Student: The target is the Knr4/Smi1-like domain-containing protein from Tenacibaculum.

Target sequence: MQLLKDYEAKKNISFPIVYIDFFSKYQKKLPHGLVGTDVFNGVEDLNLWAKELLNENNVKDFLREDDFVFMMHQGYMFWYFKISGDENPMVYSYFEGDLKPKDRGKLKYFLAEYI

Starting minibinder: VREDLEELVDLFFYEDASTEEKIKKFLEIYRKYKKNVEEKAKRRGPRFLSRNLSPEEIAKQMVTFLERMAKSGRYSYEDALKFLLGFFQ

Here is the predicted structure of the unmutated complex.
Amino acid sequence: MQLLKDYEAKKNISFPIVYIDFFSKYQKKLPHGLVGTDVFNGVEDLNLWAKELLNENNVKDFLREDDFVFMMHQGYMFWYFKISGDENPMVYSYFEGDLKPKDRGKLKYFLAEYI
Amino acid sequence: VREDLEELVDLFFYEDASTEEKIKKFLEIYRKYKKNVEEKAKRRGPRFLSRNLSPEEIAKQMVTFLERMAKSGRYSYEDALKFLLGFFQ
Repeated sequence: MQLLKDYEAKKNISFPIVYIDFFSKYQKKLPHGLVGTDVFNGVEDLNLWAKELLNENNVKDFLREDDFVFMMHQGYMFWYFKISGDENPMVYSYFEGDLKPKDRGKLKYFLAEYI
Repeated sequence: VREDLEELVDLFFYEDASTEEKIKKFLEIYRKYKKNVEEKAKRRGPRFLSRNLSPEEIAKQMVTFLERMAKSGRYSYEDALKFLLGFFQ
């Protein structure tokens, strides 16, 4: 929890309530379905790693300043949502080989499949 | 590579395979293409988190993740294949 609050203060943003609830419940022990996946731990690395992936594949950097990459798998797939005031935002994914991101459903239902 | 991975994805989308059968098939493919996986690990560096995991641990995690992708109804056969190609190719 303190990690999220520190990030919110530093970036002057507010995370969606769905994300705050998920993080508060699972920060200490990831759900079984997410073990071995990079999930946000307060590091800008995931946004940076996602941009590195796009660059390596010569894909236009479609990530904006309000995009938050919260999950990455093995360095070649990532998922993000927009920090916009929406408490349950749409999740988008990028898999290596794609030309553009794809919609993966609202964050609440997306996360529920990994719990 | 792709043909082997299609056989694996078929177990998730078109066959009534057990998790154990999926893990066995994954491990067959992993042993066959281990050099590819090692090359991906070097290229990706810190982004590649399968380091320090046994092949069995990797298989369980990948199969579990792919089972959830297939069950969700929000990912296509091709998405599942890309998931595996990114790891093995």

All structures and binding outcomes here are computed predictions, not measurements.

How does a binder with p.Leu49Ala, p.Phe65Leu and p.Phe83Met rank against the start? Leu49 touches target Asp38 and Gln74; both phenylalanines meet target His73.

Tutor: Below it in predicted binding. Met83 keeps its contacts, but Ala49 hardly reaches the target and Leu65 loses target Met71 and Trp79. The smaller side chains probably leave gaps.

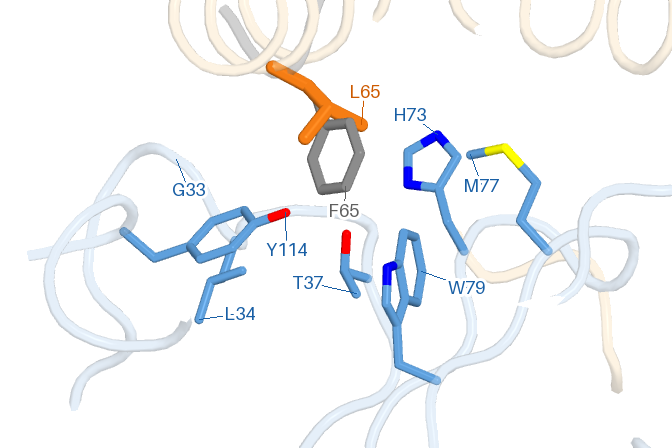
p.Phe65Leu near target His73, Trp79 and Tyr114, with the old side chain gray, the new orange and target residues blue. Each close-up shows one of several predicted models, with close polar atoms joined by dashes; some don't hold up in repeat predictions, and the text doesn't count them.

Student: Do p.Arg68Val and p.Tyr75Ile leave less affinity? Arg68 hydrogen-bonds to the target backbone at Glu113 and Tyr114, and Tyr75 to target Trp79.

Tutor: Yes, less is predicted. Val68 and Ile75 rest against target Tyr114 and Phe95 respectively, but neither side chain can hydrogen-bond, which may explain the decline.

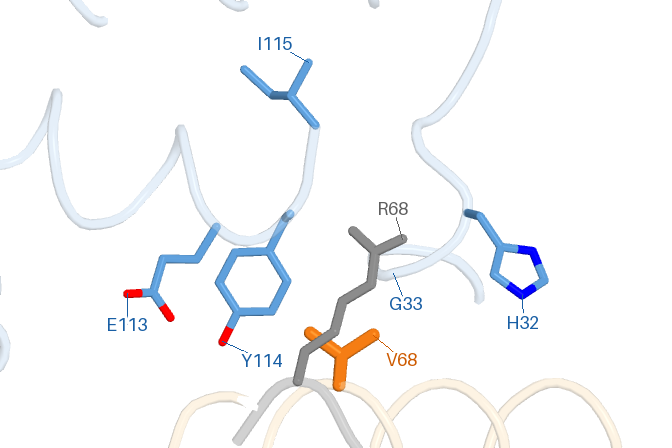
p.Arg68Val beside target Glu113 and Tyr114.

Student: Do p.Arg74Tyr and p.Phe87Leu raise, lower or preserve binding? Arg74 bonds with target Arg104 and Glu113; Phe87 contacts target Tyr76.

Tutor: They preserve predicted binding, so the start remains the working design. Leu87 only grazes Tyr76. Tyr74 keeps a backbone bond to Arg104 and packs there, perhaps offsetting the lost salt bridge.

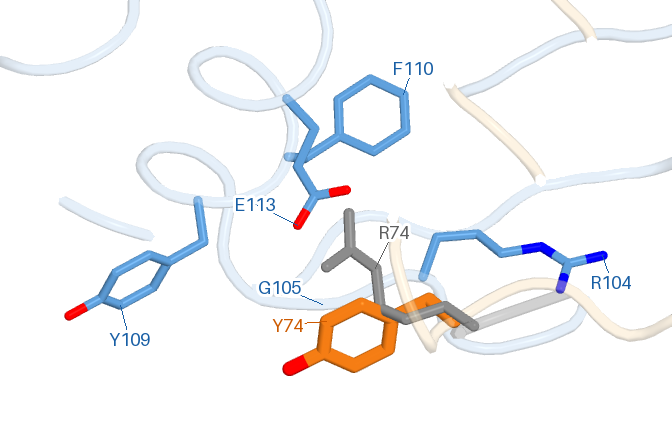
p.Arg74Tyr near target Arg104 and Glu113.

Student: Does a candidate with p.Arg44Asp, p.Arg47Gln and p.Phe87Trp outperform it? Arg44 pairs with target Glu96, Arg47 with target Glu52 and Glu56, and Phe87 meets target Tyr76.

Tutor: No, it is predicted to underperform badly, with no reliable placement on the target. Removing two positive charges facing acidic residues is a plausible cause.

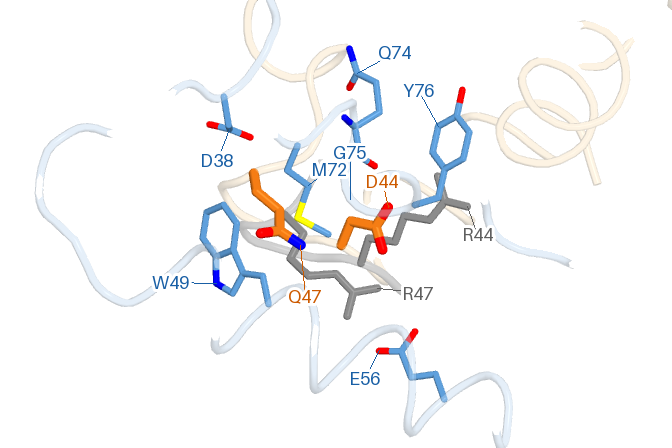
p.Arg47Gln and p.Arg44Asp, overlaid on the earlier design's pose, near target Trp49, Glu56 and Tyr76.

Student: Where do p.Phe65Met and p.Tyr75Met rank? Both original rings contact target Trp79.

Tutor: Far below the working design in predicted binding, and the docking is uncertain. Flexible methionines may substitute poorly for flat rings on this aromatic surface.

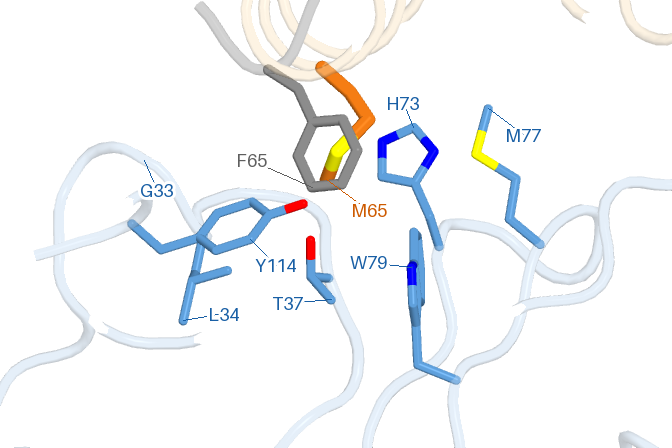
p.Phe65Met among target His73, Trp79 and Tyr114.

Student: Is affinity lower with p.Arg74Gly, p.Tyr75Phe and p.Lys82Glu? The originals bond with target Glu113, Trp79 and Asp98, respectively.

Tutor: Yes, predicted affinity is much lower, without a trustworthy pose. Possibly glycine loosens the loop, phenylalanine misses the hydroxyl's bond, and glutamate repels Asp98; their effects cannot be separated.

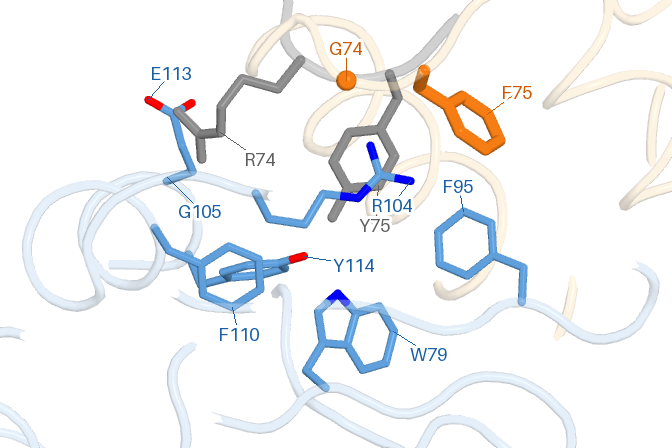
p.Tyr75Phe and p.Arg74Gly near target Trp79, Phe95 and Arg104.

Student: What do p.Ser50Leu and p.Asp79Leu do to binding? Ser50 hydrogen-bonds to target Gln74; Asp79 forms salt bridges with target Lys102 and Arg104.

Tutor: They sharply lower predicted binding, leaving no dependable complex. Leucine's side chain can supply neither interaction, so those polar partners probably go unsatisfied.

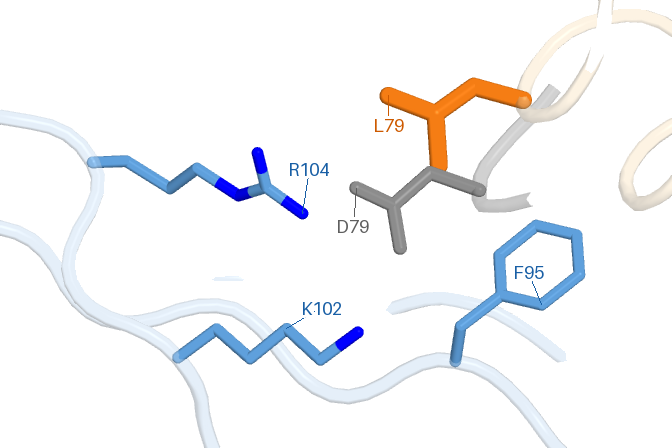
p.Asp79Leu beside target Lys102 and Arg104.

Student: Do p.Pro46Lys, p.Met62Gln and p.Thr64Glu beat the working design? Pro46 skims target Trp49, Met62 lies against target His73, and Thr64 brushes target His32.

Tutor: Yes, predicted binding improves, and all three carry forward. Lys46 remains peripheral, while Gln62 hydrogen-bonds to His73 and Glu64 to His32. Giving these histidines polar partners may help.

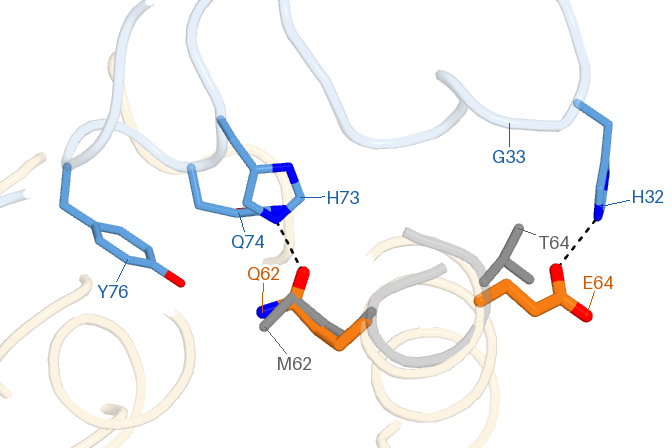
p.Met62Gln and p.Thr64Glu near target His73 and His32.

Student: How do p.Leu49Lys, p.Phe65His and p.Arg74Gln rank? Leu49 touches target Asp38, Phe65 sits among target His73, Trp79 and Tyr114, and Arg74 pairs with target Glu113.

Tutor: Above the working design in predicted binding, so all are kept. Lys49 forms a salt bridge with Asp38, and His65 hydrogen-bonds to target Thr37, Tyr114 and the Gly33 backbone. Binder Gln74 loses the Glu113 bridge. Histidine plausibly suits a pocket offering both rings and polar groups.

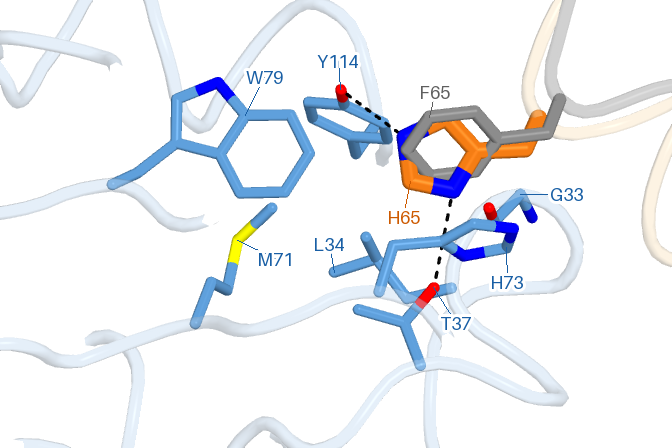
p.Phe65His among target Gly33, Thr37 and Tyr114.

Student: Is less affinity retained with p.Arg44Asn, p.Lys46Glu and p.Phe83Met? Arg44 pairs with target Glu96, Lys46 grazes target Trp49, and Phe83 contacts target His73 and Met77.

Tutor: Yes, far less is predicted. Met83 keeps its contacts, but Asn44 trades the salt bridge for a bond to target Gln74's backbone, and binder His65 loses two hydrogen bonds while gaining another. Reduced positive charge may contribute.

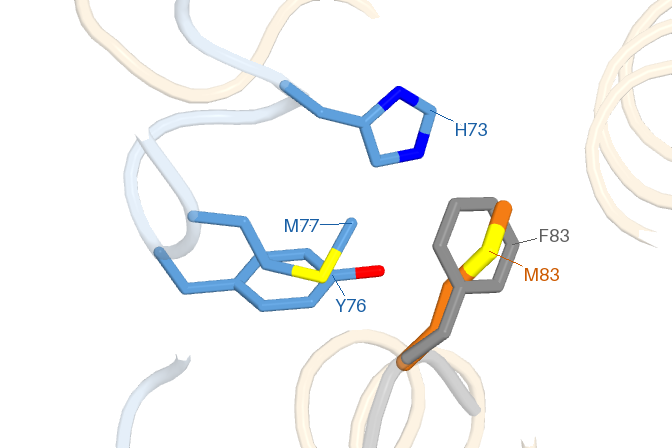
p.Phe83Met against target His73, Tyr76 and Met77.

Student: Which way do p.Lys49Pro and p.Gln62Met move binding? Lys49 bonds with target Asp38 and Gln74, and Gln62 with target His73.

Tutor: Steeply down, in the prediction. Met62 still touches His73, but Pro49 loses both bonds, presumably because proline has neither a charge nor a backbone NH.

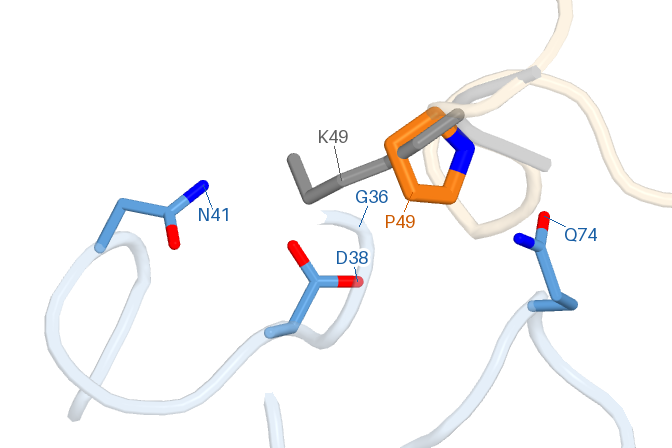
p.Lys49Pro near target Asp38 and Gln74.

Student: Does the candidate with p.Arg44Trp, p.Lys46Ala and p.Met69Phe perform better? Arg44 pairs with target Glu96, Lys46 skims target Trp49, and Met69 touches target Phe95.

Tutor: No, its modelled binding is far worse. Ala46 and Phe69 keep similar contacts, while Trp44 lies along target Gln74 to Tyr76 without the salt bridge. Binder Lys49 also loses its bonds, suggesting a displaced loop.

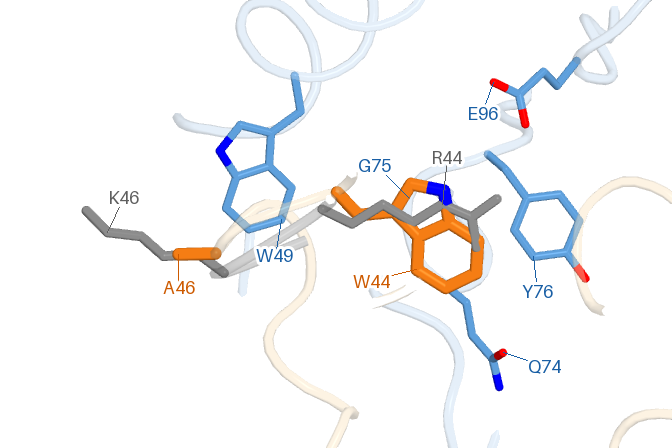
p.Arg44Trp and p.Lys46Ala near target Trp49, Tyr76 and Glu96.

Student: Where would p.Lys49Ala, p.Gly86Asn and p.Phe87Tyr rank? Lys49 pairs with target Asp38, Gly86 scarcely reaches target Glu96, and Phe87 meets target Tyr76.

Tutor: Far below the working design in computed binding. Asn86 bonds to Glu96's backbone and Tyr87 adds contact with target Gln74, but binder Ala49 and Ser50 lose their bonds. The weakened loop probably outweighs those gains.

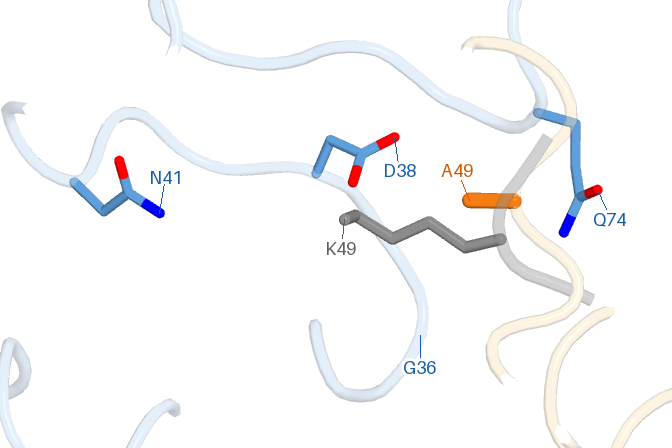
p.Lys49Ala near target Asp38 and Gln74.

Student: Do p.Phe13Leu and p.Gln74Met cost affinity? Phe13 has no stable target contact; binder Gln74 engages target Arg104.

Tutor: No, predicted affinity rises, and both join the working design. Met74 keeps the backbone bond to Arg104 and settles against target Tyr109, Phe110 and Glu113. That packing seems the likelier cause, though Leu13, still away from the interface, could act indirectly.

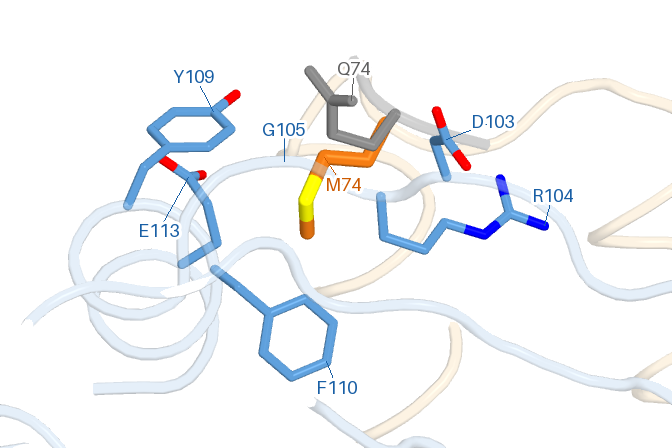
p.Gln74Met beside target Arg104, Tyr109 and Phe110.

Student: Do p.Lys40Arg, p.Lys49Tyr and p.Lys82Thr raise, lower or preserve binding? Lys40 brushes target Glu96; Lys49 and Lys82 pair with target Asp38 and Asp98.

Tutor: They greatly lower predicted binding. Arg40 gains a salt bridge with Glu96, but Tyr49 and Thr82, touching target Gly36 and Phe95, abandon both aspartates. That appears a poor exchange.

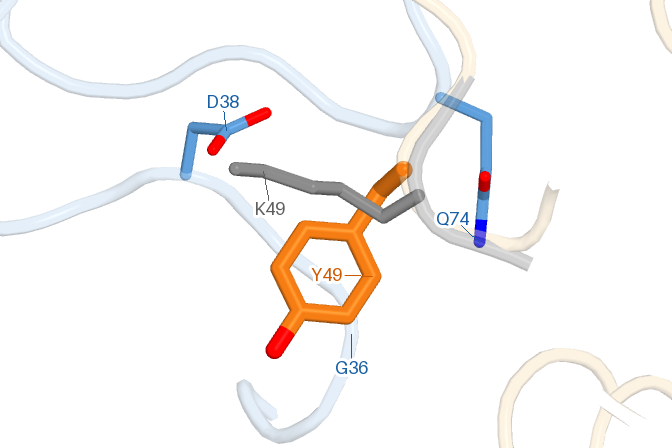
p.Lys49Tyr near target Gly36 and Asp38.

Student: Do the reversions p.Lys49Leu, p.Gln62Met and p.Glu64Thr outperform the working design? Lys49 and Gln62 bond with target Asp38 and His73; Glu64 now only grazes target His32.

Tutor: No, they are predicted to perform alike and are not adopted. Leu49 covers target Gly36 through Asp38 and keeps its backbone bond, while Met62 and Thr64 lean on the histidines. Packing apparently can replace these polar interactions.

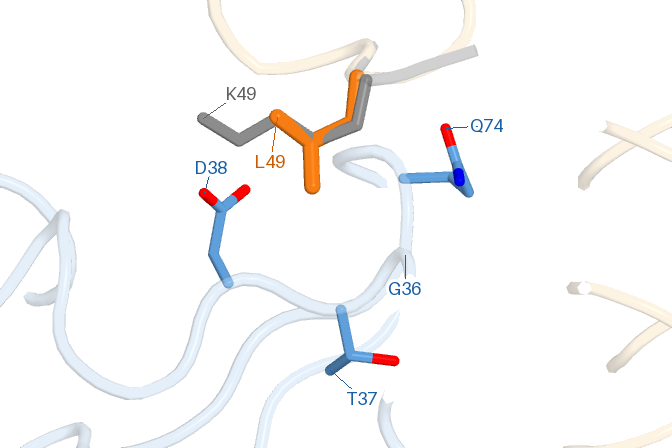
p.Lys49Leu against target Gly36, Thr37 and Asp38.

Student: How should p.Arg43Glu, p.Phe48Glu and p.Arg68Leu rank? Arg43 pairs with target Glu56, Phe48 skims target Gln74, and Arg68 engages target Tyr114 and Ile115.

Tutor: Level in predicted binding, so the working design stays. Glu43 disengages, Glu48 meets target Gln74, and Leu68 contacts target Gly33 and Tyr114. Binder Lys46 takes over Glu56, but other salt bridges vanish, so the contacts don't fully explain the tie.

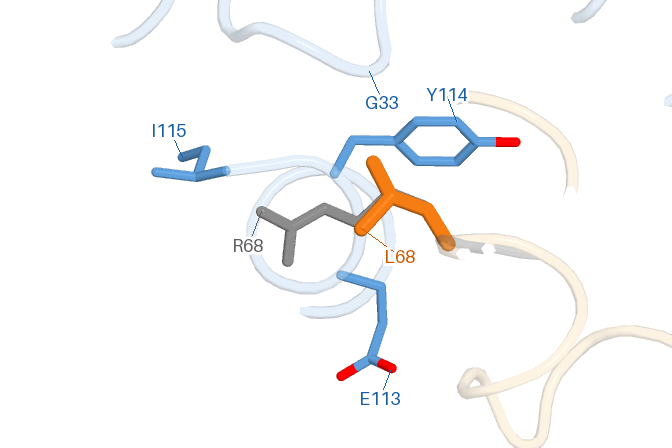
p.Arg68Leu near target Gly33 and Tyr114.

Student: Is affinity reduced by p.Lys49Ala, p.Met74Arg and p.Gly86Asn? Lys49 pairs with target Asp38, Met74 touches target Tyr109 and Phe110, and Gly86 grazes target Glu96.

Tutor: Yes, expected affinity falls greatly. Asn86 bonds to Glu96's backbone, but Ala49 meets only target Gly36, and Arg74 bonds with target Arg104 while leaving the rings. Weakening both sites probably hurts.

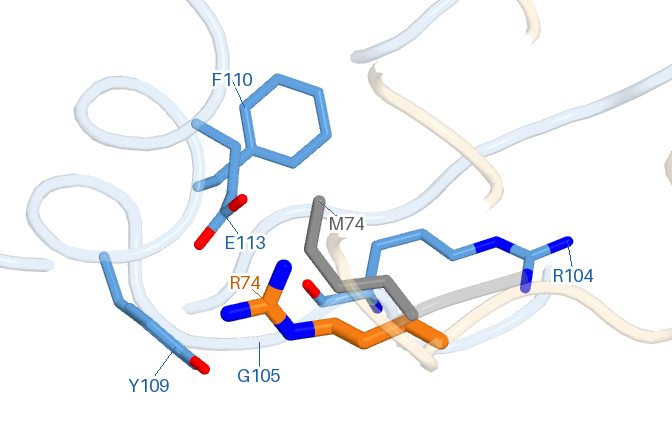
p.Met74Arg near target Arg104, Tyr109 and Phe110.

Student: How do p.Glu64Asp, p.Lys71His and p.Phe87Arg affect binding? Glu64 and Lys71 lightly touch target His32 and Glu113; Phe87 rests on target Tyr76.

Tutor: They lower predicted binding. Asp64 hydrogen-bonds to His32 and His71 to Glu113, but Arg87 hardly reaches Tyr76. Since leucine's weak contact there is tolerated, the added charge may matter more than lost packing.

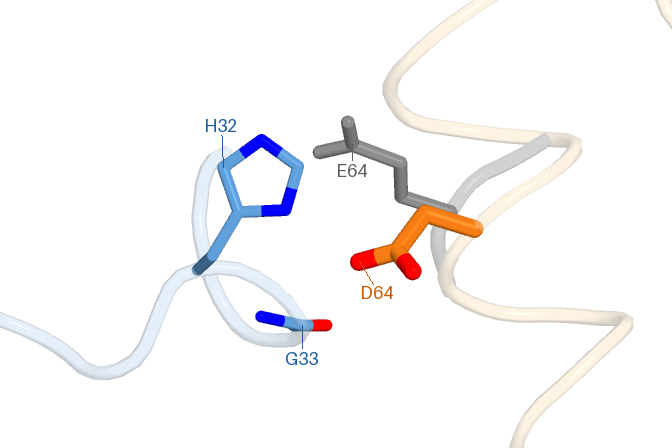
p.Glu64Asp beside target His32 and Gly33.

Student: Which design comes out best overall?

Tutor: The one carrying p.Phe13Leu, p.Pro46Lys, p.Leu49Lys, p.Met62Gln, p.Thr64Glu, p.Phe65His and p.Arg74Met. Its predicted binding is far better than the start's, with a confidently modelled interface.

Its sequence: VREDLEELVDLFLYEDASTEEKIKKFLEIYRKYKKNVEEKAKRRGKRFKSRNLSPEEIAKQQVEHLERMAKSGMYSYEDALKFLLGFFQ

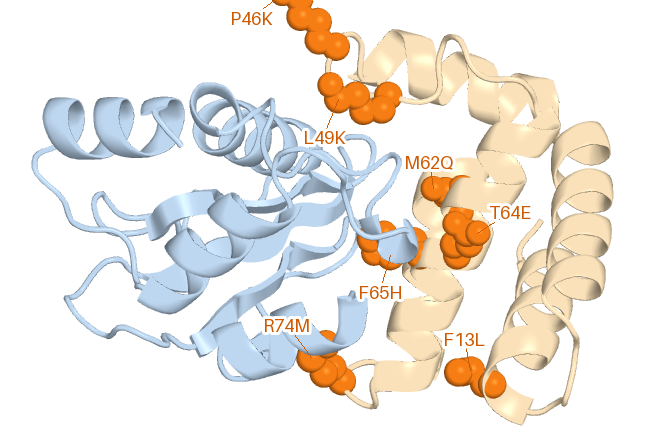
The final complex, with the target pale blue, the binder pale orange and side chains differing from the start as orange spheres.

Student: What does this target want from a binder?

Tutor: Mutations come in groups here, so single-position lessons are inferences. The predictions favor binder Arg44 and Arg47 facing target Glu96, Glu52 and Glu56. They favor lysine or leucine at binder position 49, against target Asp38, with its backbone and binder Ser50 bonding to target Gln74.

Centrally, they favor rings: binder His65 bonding to target Gly33, Thr37 and Tyr114, binder Tyr75 bonding to target Trp79, and binder Phe83 on target His73 and Met77. Binder Met74 suits target Tyr109 and Phe110, binder Asp79 complements target Lys102 and Arg104, and binder Lys82 pairs with target Asp98. Binder positions 62 and 64 accept either hydrogen bonding or packing.

The predictions disfavor candidates that remove the arginines at binder positions 44 and 47, put alanine, proline or tyrosine at 49, lose the ring at 65, or replace Tyr75, Asp79 or Lys82. New contacts at the edge seldom appear to compensate for such losses.